# Mutating a nanobody against a uracil-DNA glycosylase-like protein

The target was a uracil-DNA glycosylase-like domain-containing protein from Cystobacterineae.

Target sequence: MVAEVRPRMIIALGPVAAQAFLGVGFRMHLSRGQLLDTRWAEGWMATFDPEAVLRLPEGRARAEARIHFEADLRSAAAWLRQRLTGEARARRVEGP

Starting nanobody: EVQLVESGGGLVQAGGSLRLSCVASGIIFSNYIMAWYRQPPGNERDWVATIYGGRTFYADSVKGRFTVSRDNAKNTLYLQMNSLEPEDTATYYCWDLYNNIWGQGTLVTVSS

Every structure and effect on binding described here came from computation, not experiment.

## Step 1: L97M

Binder L97, in CDR3, sat against target F48, A52 and V53 (each chain is numbered sequentially). With L97M, predicted affinity worsened. The variant could not be placed reliably, suggesting that this hydrophobic patch suited branched leucine better than flexible methionine.

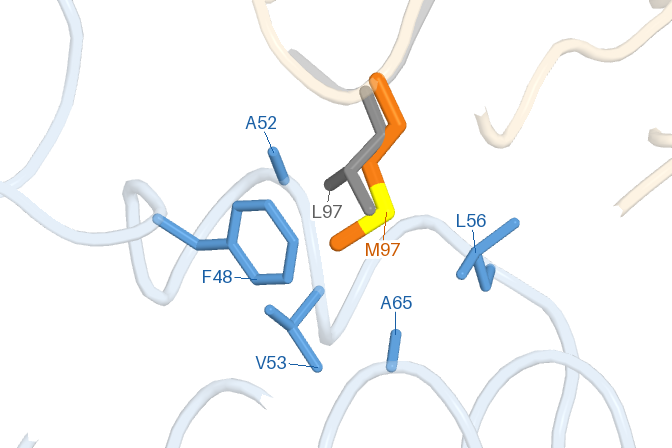
L97M beside target F48, A52 and V53, with the old side chain gray, the new one orange and target residues blue. Only one of the repeated predictions is pictured each time, with dashes for its possible hydrogen bonds; the text counts only contacts that most of the models share.

## Step 2: I33E

In the binder's CDR1, I33 touched target L56 and A65. Our calculations indicated that I33E disfavored complex formation. No dependable pose emerged, probably because a carboxylate is costly to bury against nonpolar side chains.

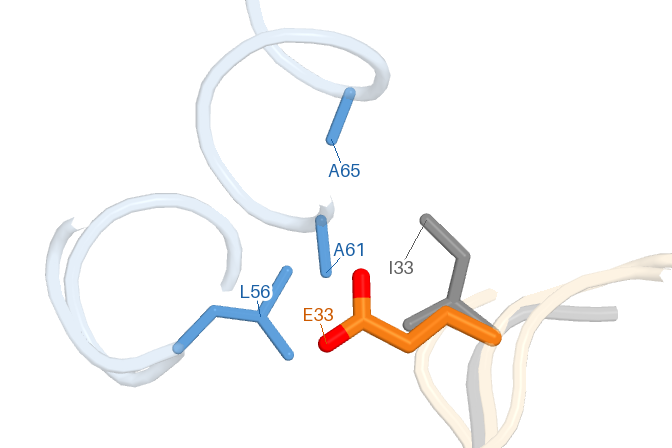
I33E, overlaid on the parent's pose, with target L56, A61 and A65.

## Step 3: Y98N

Binder Y98, in CDR3, lay against target M28, H29 and F48. Introducing Y98N was predicted to leave binding about the same, so the parent stayed. Asparagine kept only the M28 contact, implying that the ring contributed little on balance.

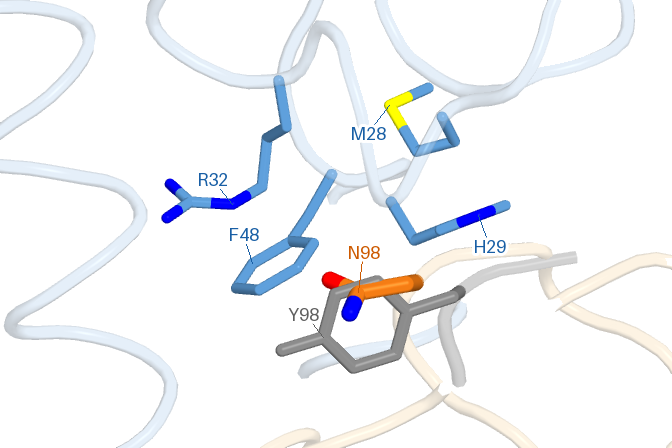
Y98N with target M28, H29, R32 and F48.

## Step 4: W95V

The binder's CDR3 W95 spanned target A52, R55 and L56. When W95V was introduced, the computed verdict was impaired binding. The complex had no convincing arrangement, and valine was presumably too small to cover that surface.

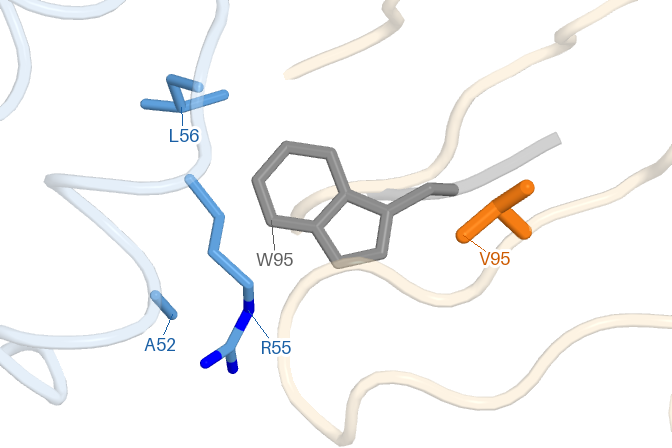
W95V with target A52, R55 and L56.

## Step 5: G26M

Binder G26, in CDR1, only grazed target R27. In the modelled complex, G26M was affinity-neutral and was not kept. Methionine found no lasting partner, probably because it lay at the rim, although binder Y37 gained packing against target R55.

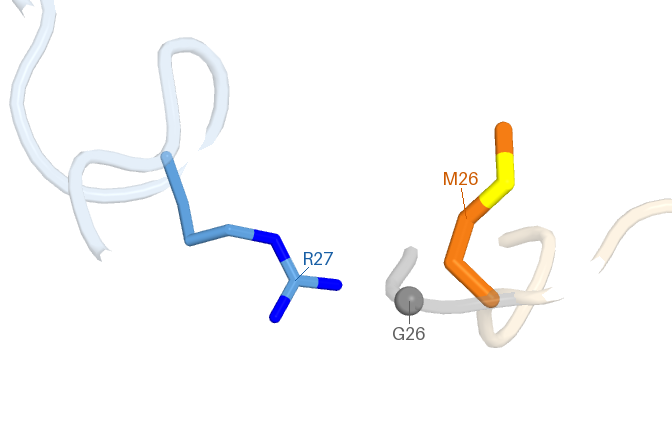
G26M with target R27.

## Step 6: Y98F

Y98F removed the hydroxyl from the binder ring that contacted target M28, H29 and F48. Predicted affinity fell, and the pose became uncertain. Since asparagine had been tolerated, polarity may have mattered more here than aromaticity, though no hydrogen bond from the hydroxyl was seen to explain it.

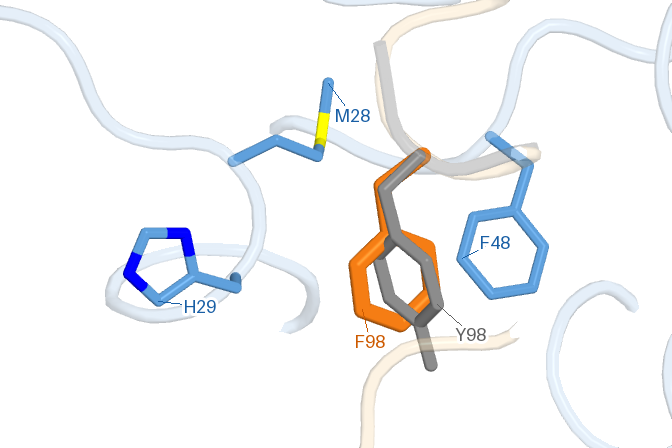
Y98F with target M28, H29 and F48.

## Step 7: W95M

W95M put a flexible hydrophobic chain where the binder's indole met target A52, R55 and L56. The calculations indicated that it disfavored the complex. Like valine, methionine gave no reliable pose, so the site seemed to need tryptophan's broad, flat face.

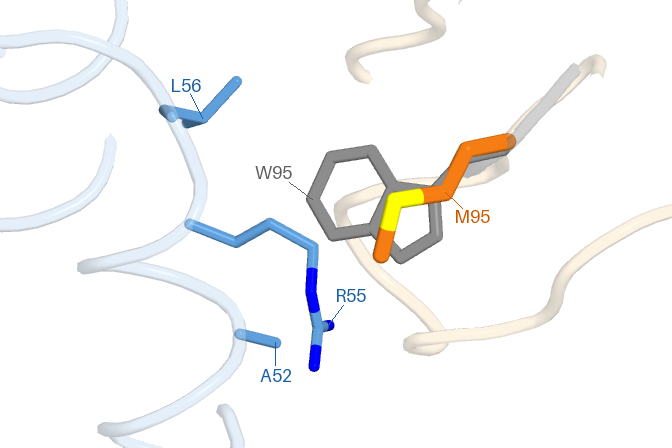
W95M, overlaid on the parent's pose, with target A52, R55 and L56.

## Step 8: R55K

The binder's own R55, in CDR2, formed a salt bridge with target E64 while lying near the like charge of target R60. Introducing R55K left predicted binding intact, and the parent was retained. Lysine kept the bridge and packed against E64, so either cation apparently served. Binder Y37 again picked up packing against target R55.

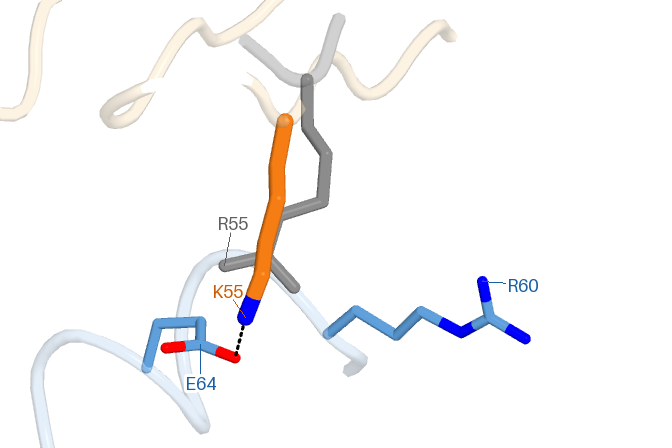
Binder R55K with target R60 and E64.

## Step 9: G26F

G26F placed a ring where the binder's glycine had brushed target R27. The computed verdict was no real change, and glycine stayed. Like methionine, phenylalanine made no steady contact. Elsewhere, binder Y37 and N100 gained packing against target R55 and P15 respectively, while binder Y52 lost its hydrogen bond to target H68.

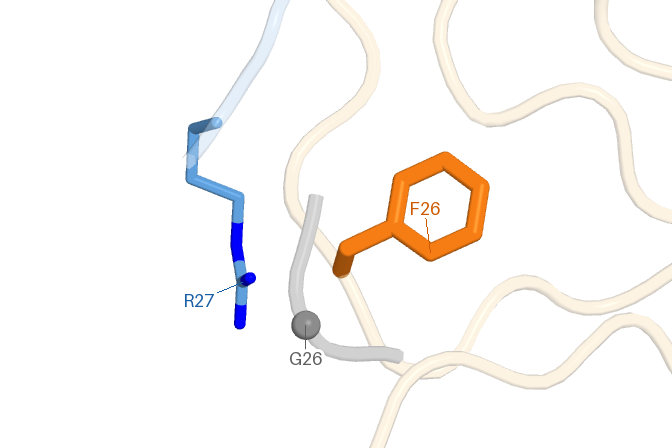
G26F with target R27.

## Step 10: Y52F

Binder Y52, in CDR2, rested on target E64 and hydrogen-bonded to H68 in the same helix. In the modelled complex, Y52F was affinity-neutral and was not adopted. Phenylalanine packed against E64, A65 and H68, perhaps offsetting the missing bond. The backbone of binder I28 gained a hydrogen bond to target H29, and binder I33 lost touch with target A65.

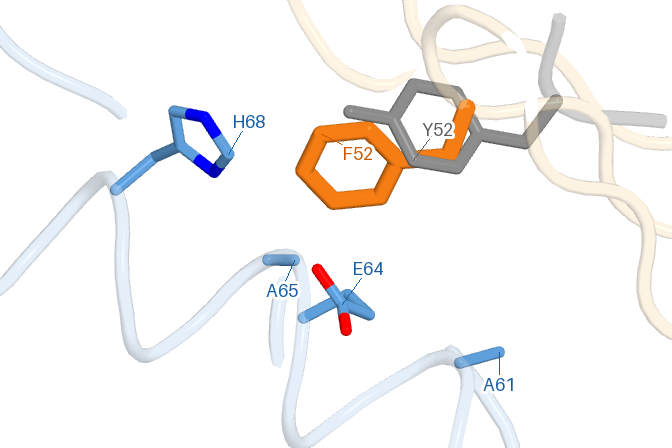
Y52F with target A61, E64, A65 and H68.

## Step 11: Y52I

Y52I replaced that same binder tyrosine, against target E64 and H68, with a branched aliphatic residue. Predicted affinity improved, and this variant became the parent.

Isoleucine touched E64, A65 and H68, just as phenylalanine had, so its own partners did not explain the gain. Its smaller size may have let the neighbours settle closer: binder I33 now reached target H68 and binder T50 reached target L56, although binder N100 left target A52.

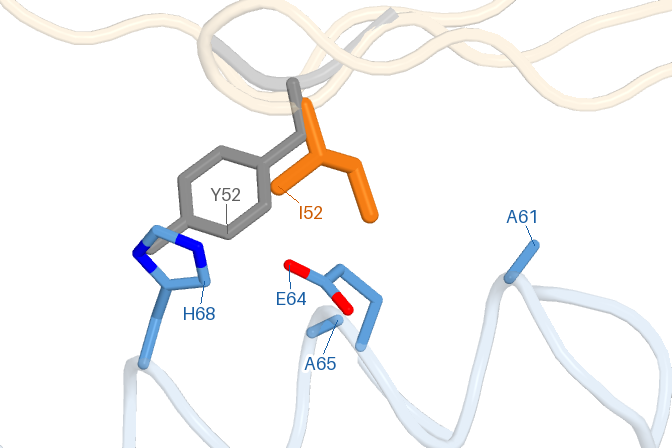
Y52I, with the earlier binder overlaid on the variant's pose, beside target E64, A65 and H68.

## Step 12: N99E

Binder N99, in CDR3, made only glancing contact with target P15, M28 and H29. Our calculations indicated that N99E strongly favored complex formation, and it joined Y52I in the parent.

Glutamate lay against target R27, M28 and H29 and hydrogen-bonded to the backbone of the latter two. Its extra length probably brought a good acceptor within reach of the backbone amides, with R27 providing a favorable charge nearby. Binder Y37 also gained packing against target R55, while binder I52 lost contact with target H68.

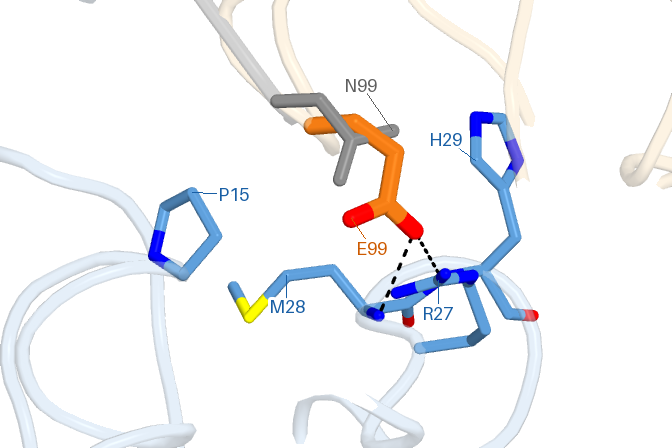
N99E with target P15, R27, M28 and H29.

## Step 13: F57V+E99P

Binder F57, in CDR2, covered target R60, A61 and E64, while binder E99 held the target backbone at M28 and H29. Introducing F57V+E99P was predicted to lower binding sharply, and no trustworthy pose remained. Proline could not supply the carboxylate's hydrogen bonds and valine offered less surface, but their effects could not be separated.

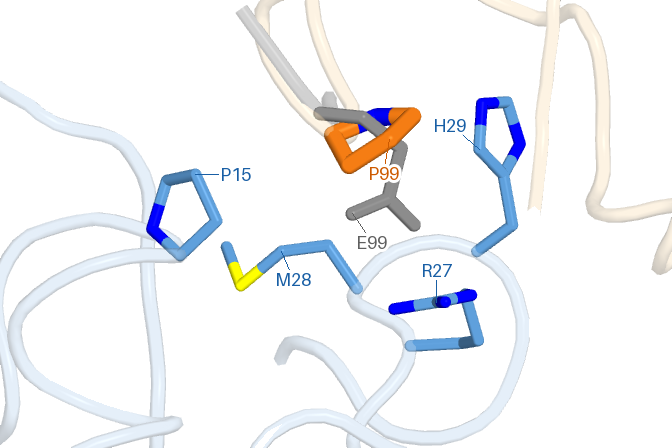
E99P, overlaid on the parent's pose, with target P15, R27, M28 and H29.

## Step 14: F57Y

F57Y added a hydroxyl to the binder ring lying over target R60, A61 and E64. The predicted verdict was essentially no change, so the parent stood. Tyrosine still packed against R60 and A61 and now hydrogen-bonded to E64, while binder I33 reached target F48. The new bond may merely have replaced one to water.

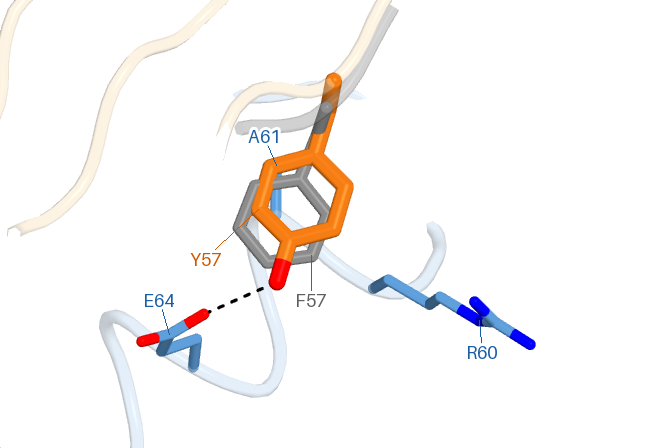
F57Y with target R60, A61 and E64.

## Step 15: T50Y

Binder T50, in CDR2, was tucked against target L56 and A61. In the modelled complex, T50Y reduced affinity. Tyrosine touched target P57 and A61, and binder F57 lost its own A61 contact, which suggested crowding. New packing of binder Y32 on target H29 and binder N100 on target P15 did not compensate.

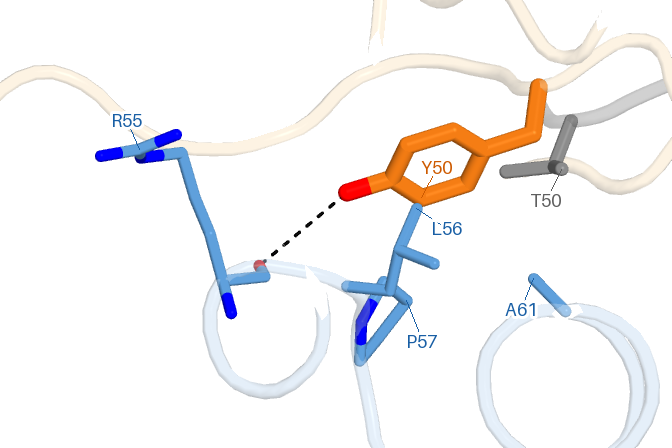
T50Y with target R55, L56, P57 and A61.

## Step 16: D96R

Binder D96, in CDR3, hydrogen-bonded to target H29. With D96R, predicted affinity worsened greatly, and the binder could not be positioned with confidence. A long cation likely fitted poorly beside H29, on a stretch of target that already carried R27 and R32.

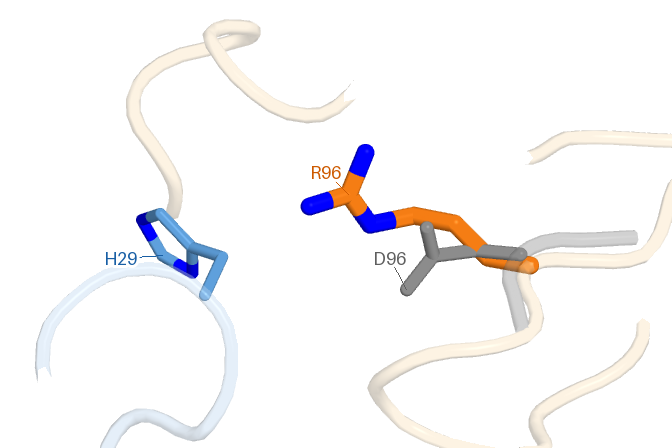
D96R with target H29.

## Step 17: F57E+Y98S

This step replaced two binder aromatics: F57, against target R60, A61 and E64, and Y98, against target M28, H29, R32 and F48. The calculations indicated that F57E+Y98S favored the complex, and both mutations entered the parent.

E57 packed against target R60 and hydrogen-bonded to the backbone of R60 and A61, plausibly capping the start of that helix. S98 scarcely reached the target, but binder Y32 now met target F48 and H68, perhaps using the freed space. Binder I33 took over the target L56 contact from binder T50. At target H29, binder D96 lost its hydrogen bond and binder E99 its packing. Neither mutation was tried alone, so the credit belonged to the pair.

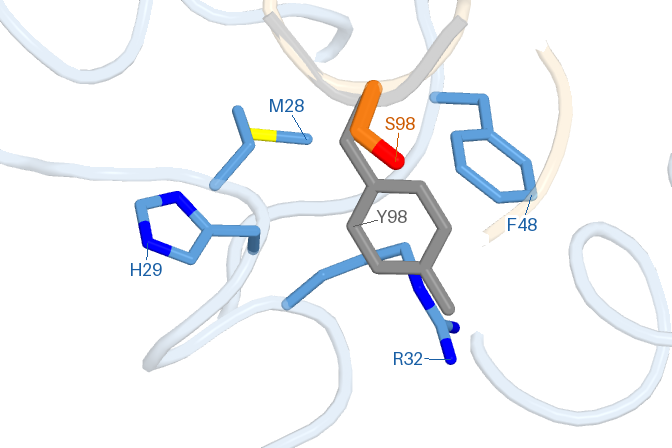
Y98S with target M28, H29, R32 and F48.

## Step 18: E99N

Binder E99 now lay against target R27 and M28, hydrogen-bonding to the M28 and H29 backbone and the H29 side chain. Introducing the reversion E99N lowered predicted binding, so glutamate stayed. Asparagine again only skimmed the target, supporting the idea that glutamate's reach and charge mattered.

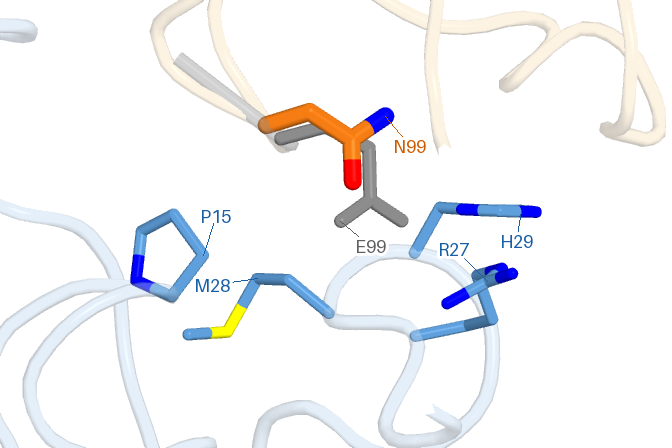
E99N with target P15, R27, M28 and H29.

## Step 19: G53R

Binder G53, in CDR2, had no consistent target contact. In the modelled complex, G53R was affinity-neutral and was not carried forward. Arginine formed a salt bridge with target E64, but the cost of ordering and desolvating it may have cancelled the benefit.

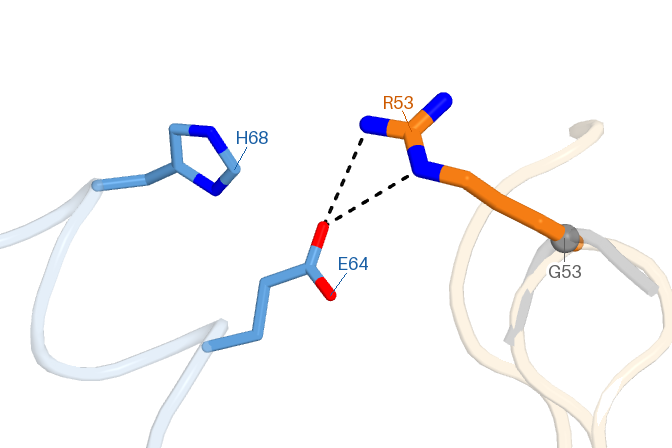
G53R with target E64 and H68.

## The final design: Y52I+F57E+Y98S+N99E

The best design came from step 17. Its predicted binding was far better than that of the starting nanobody, and its interface was modelled with confidence.

Final sequence: EVQLVESGGGLVQAGGSLRLSCVASGIIFSNYIMAWYRQPPGNERDWVATIIGGRTEYADSVKGRFTVSRDNAKNTLYLQMNSLEPEDTATYYCWDLSENIWGQGTLVTVSS

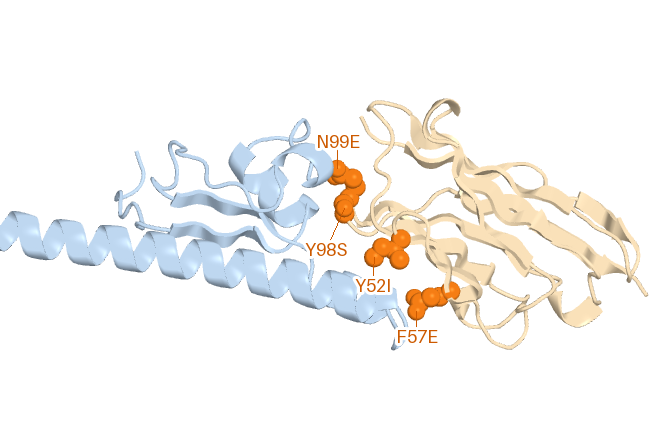
The final complex, with the target pale blue, the binder pale orange and side chains that differ from the start as orange spheres.

## What this target wanted from a binder

The predictions favored a hydrophobic core of binder I33, W95 and L97 over target F48, A52, V53 and L56, flanked by framework Y37 and W102 on target R55 and framework W47 on target P57. On either side, they favored glutamates that reached the target's backbone. The clearest case was binder E99 at target M28 and H29, while binder E57 at target R60 and A61 was supported only together with a small, polar S98. At binder position 52, isoleucine was preferred to either aromatic.

Within the binder, the predictions argued against shrinking W95, replacing L97 with methionine, or placing an acid at 33, a bulky ring at 50, arginine at 96 or phenylalanine at 98. Large hydrophobic residues at 26 brought no predicted gain, nor did an added salt bridge or hydrogen bond to target E64.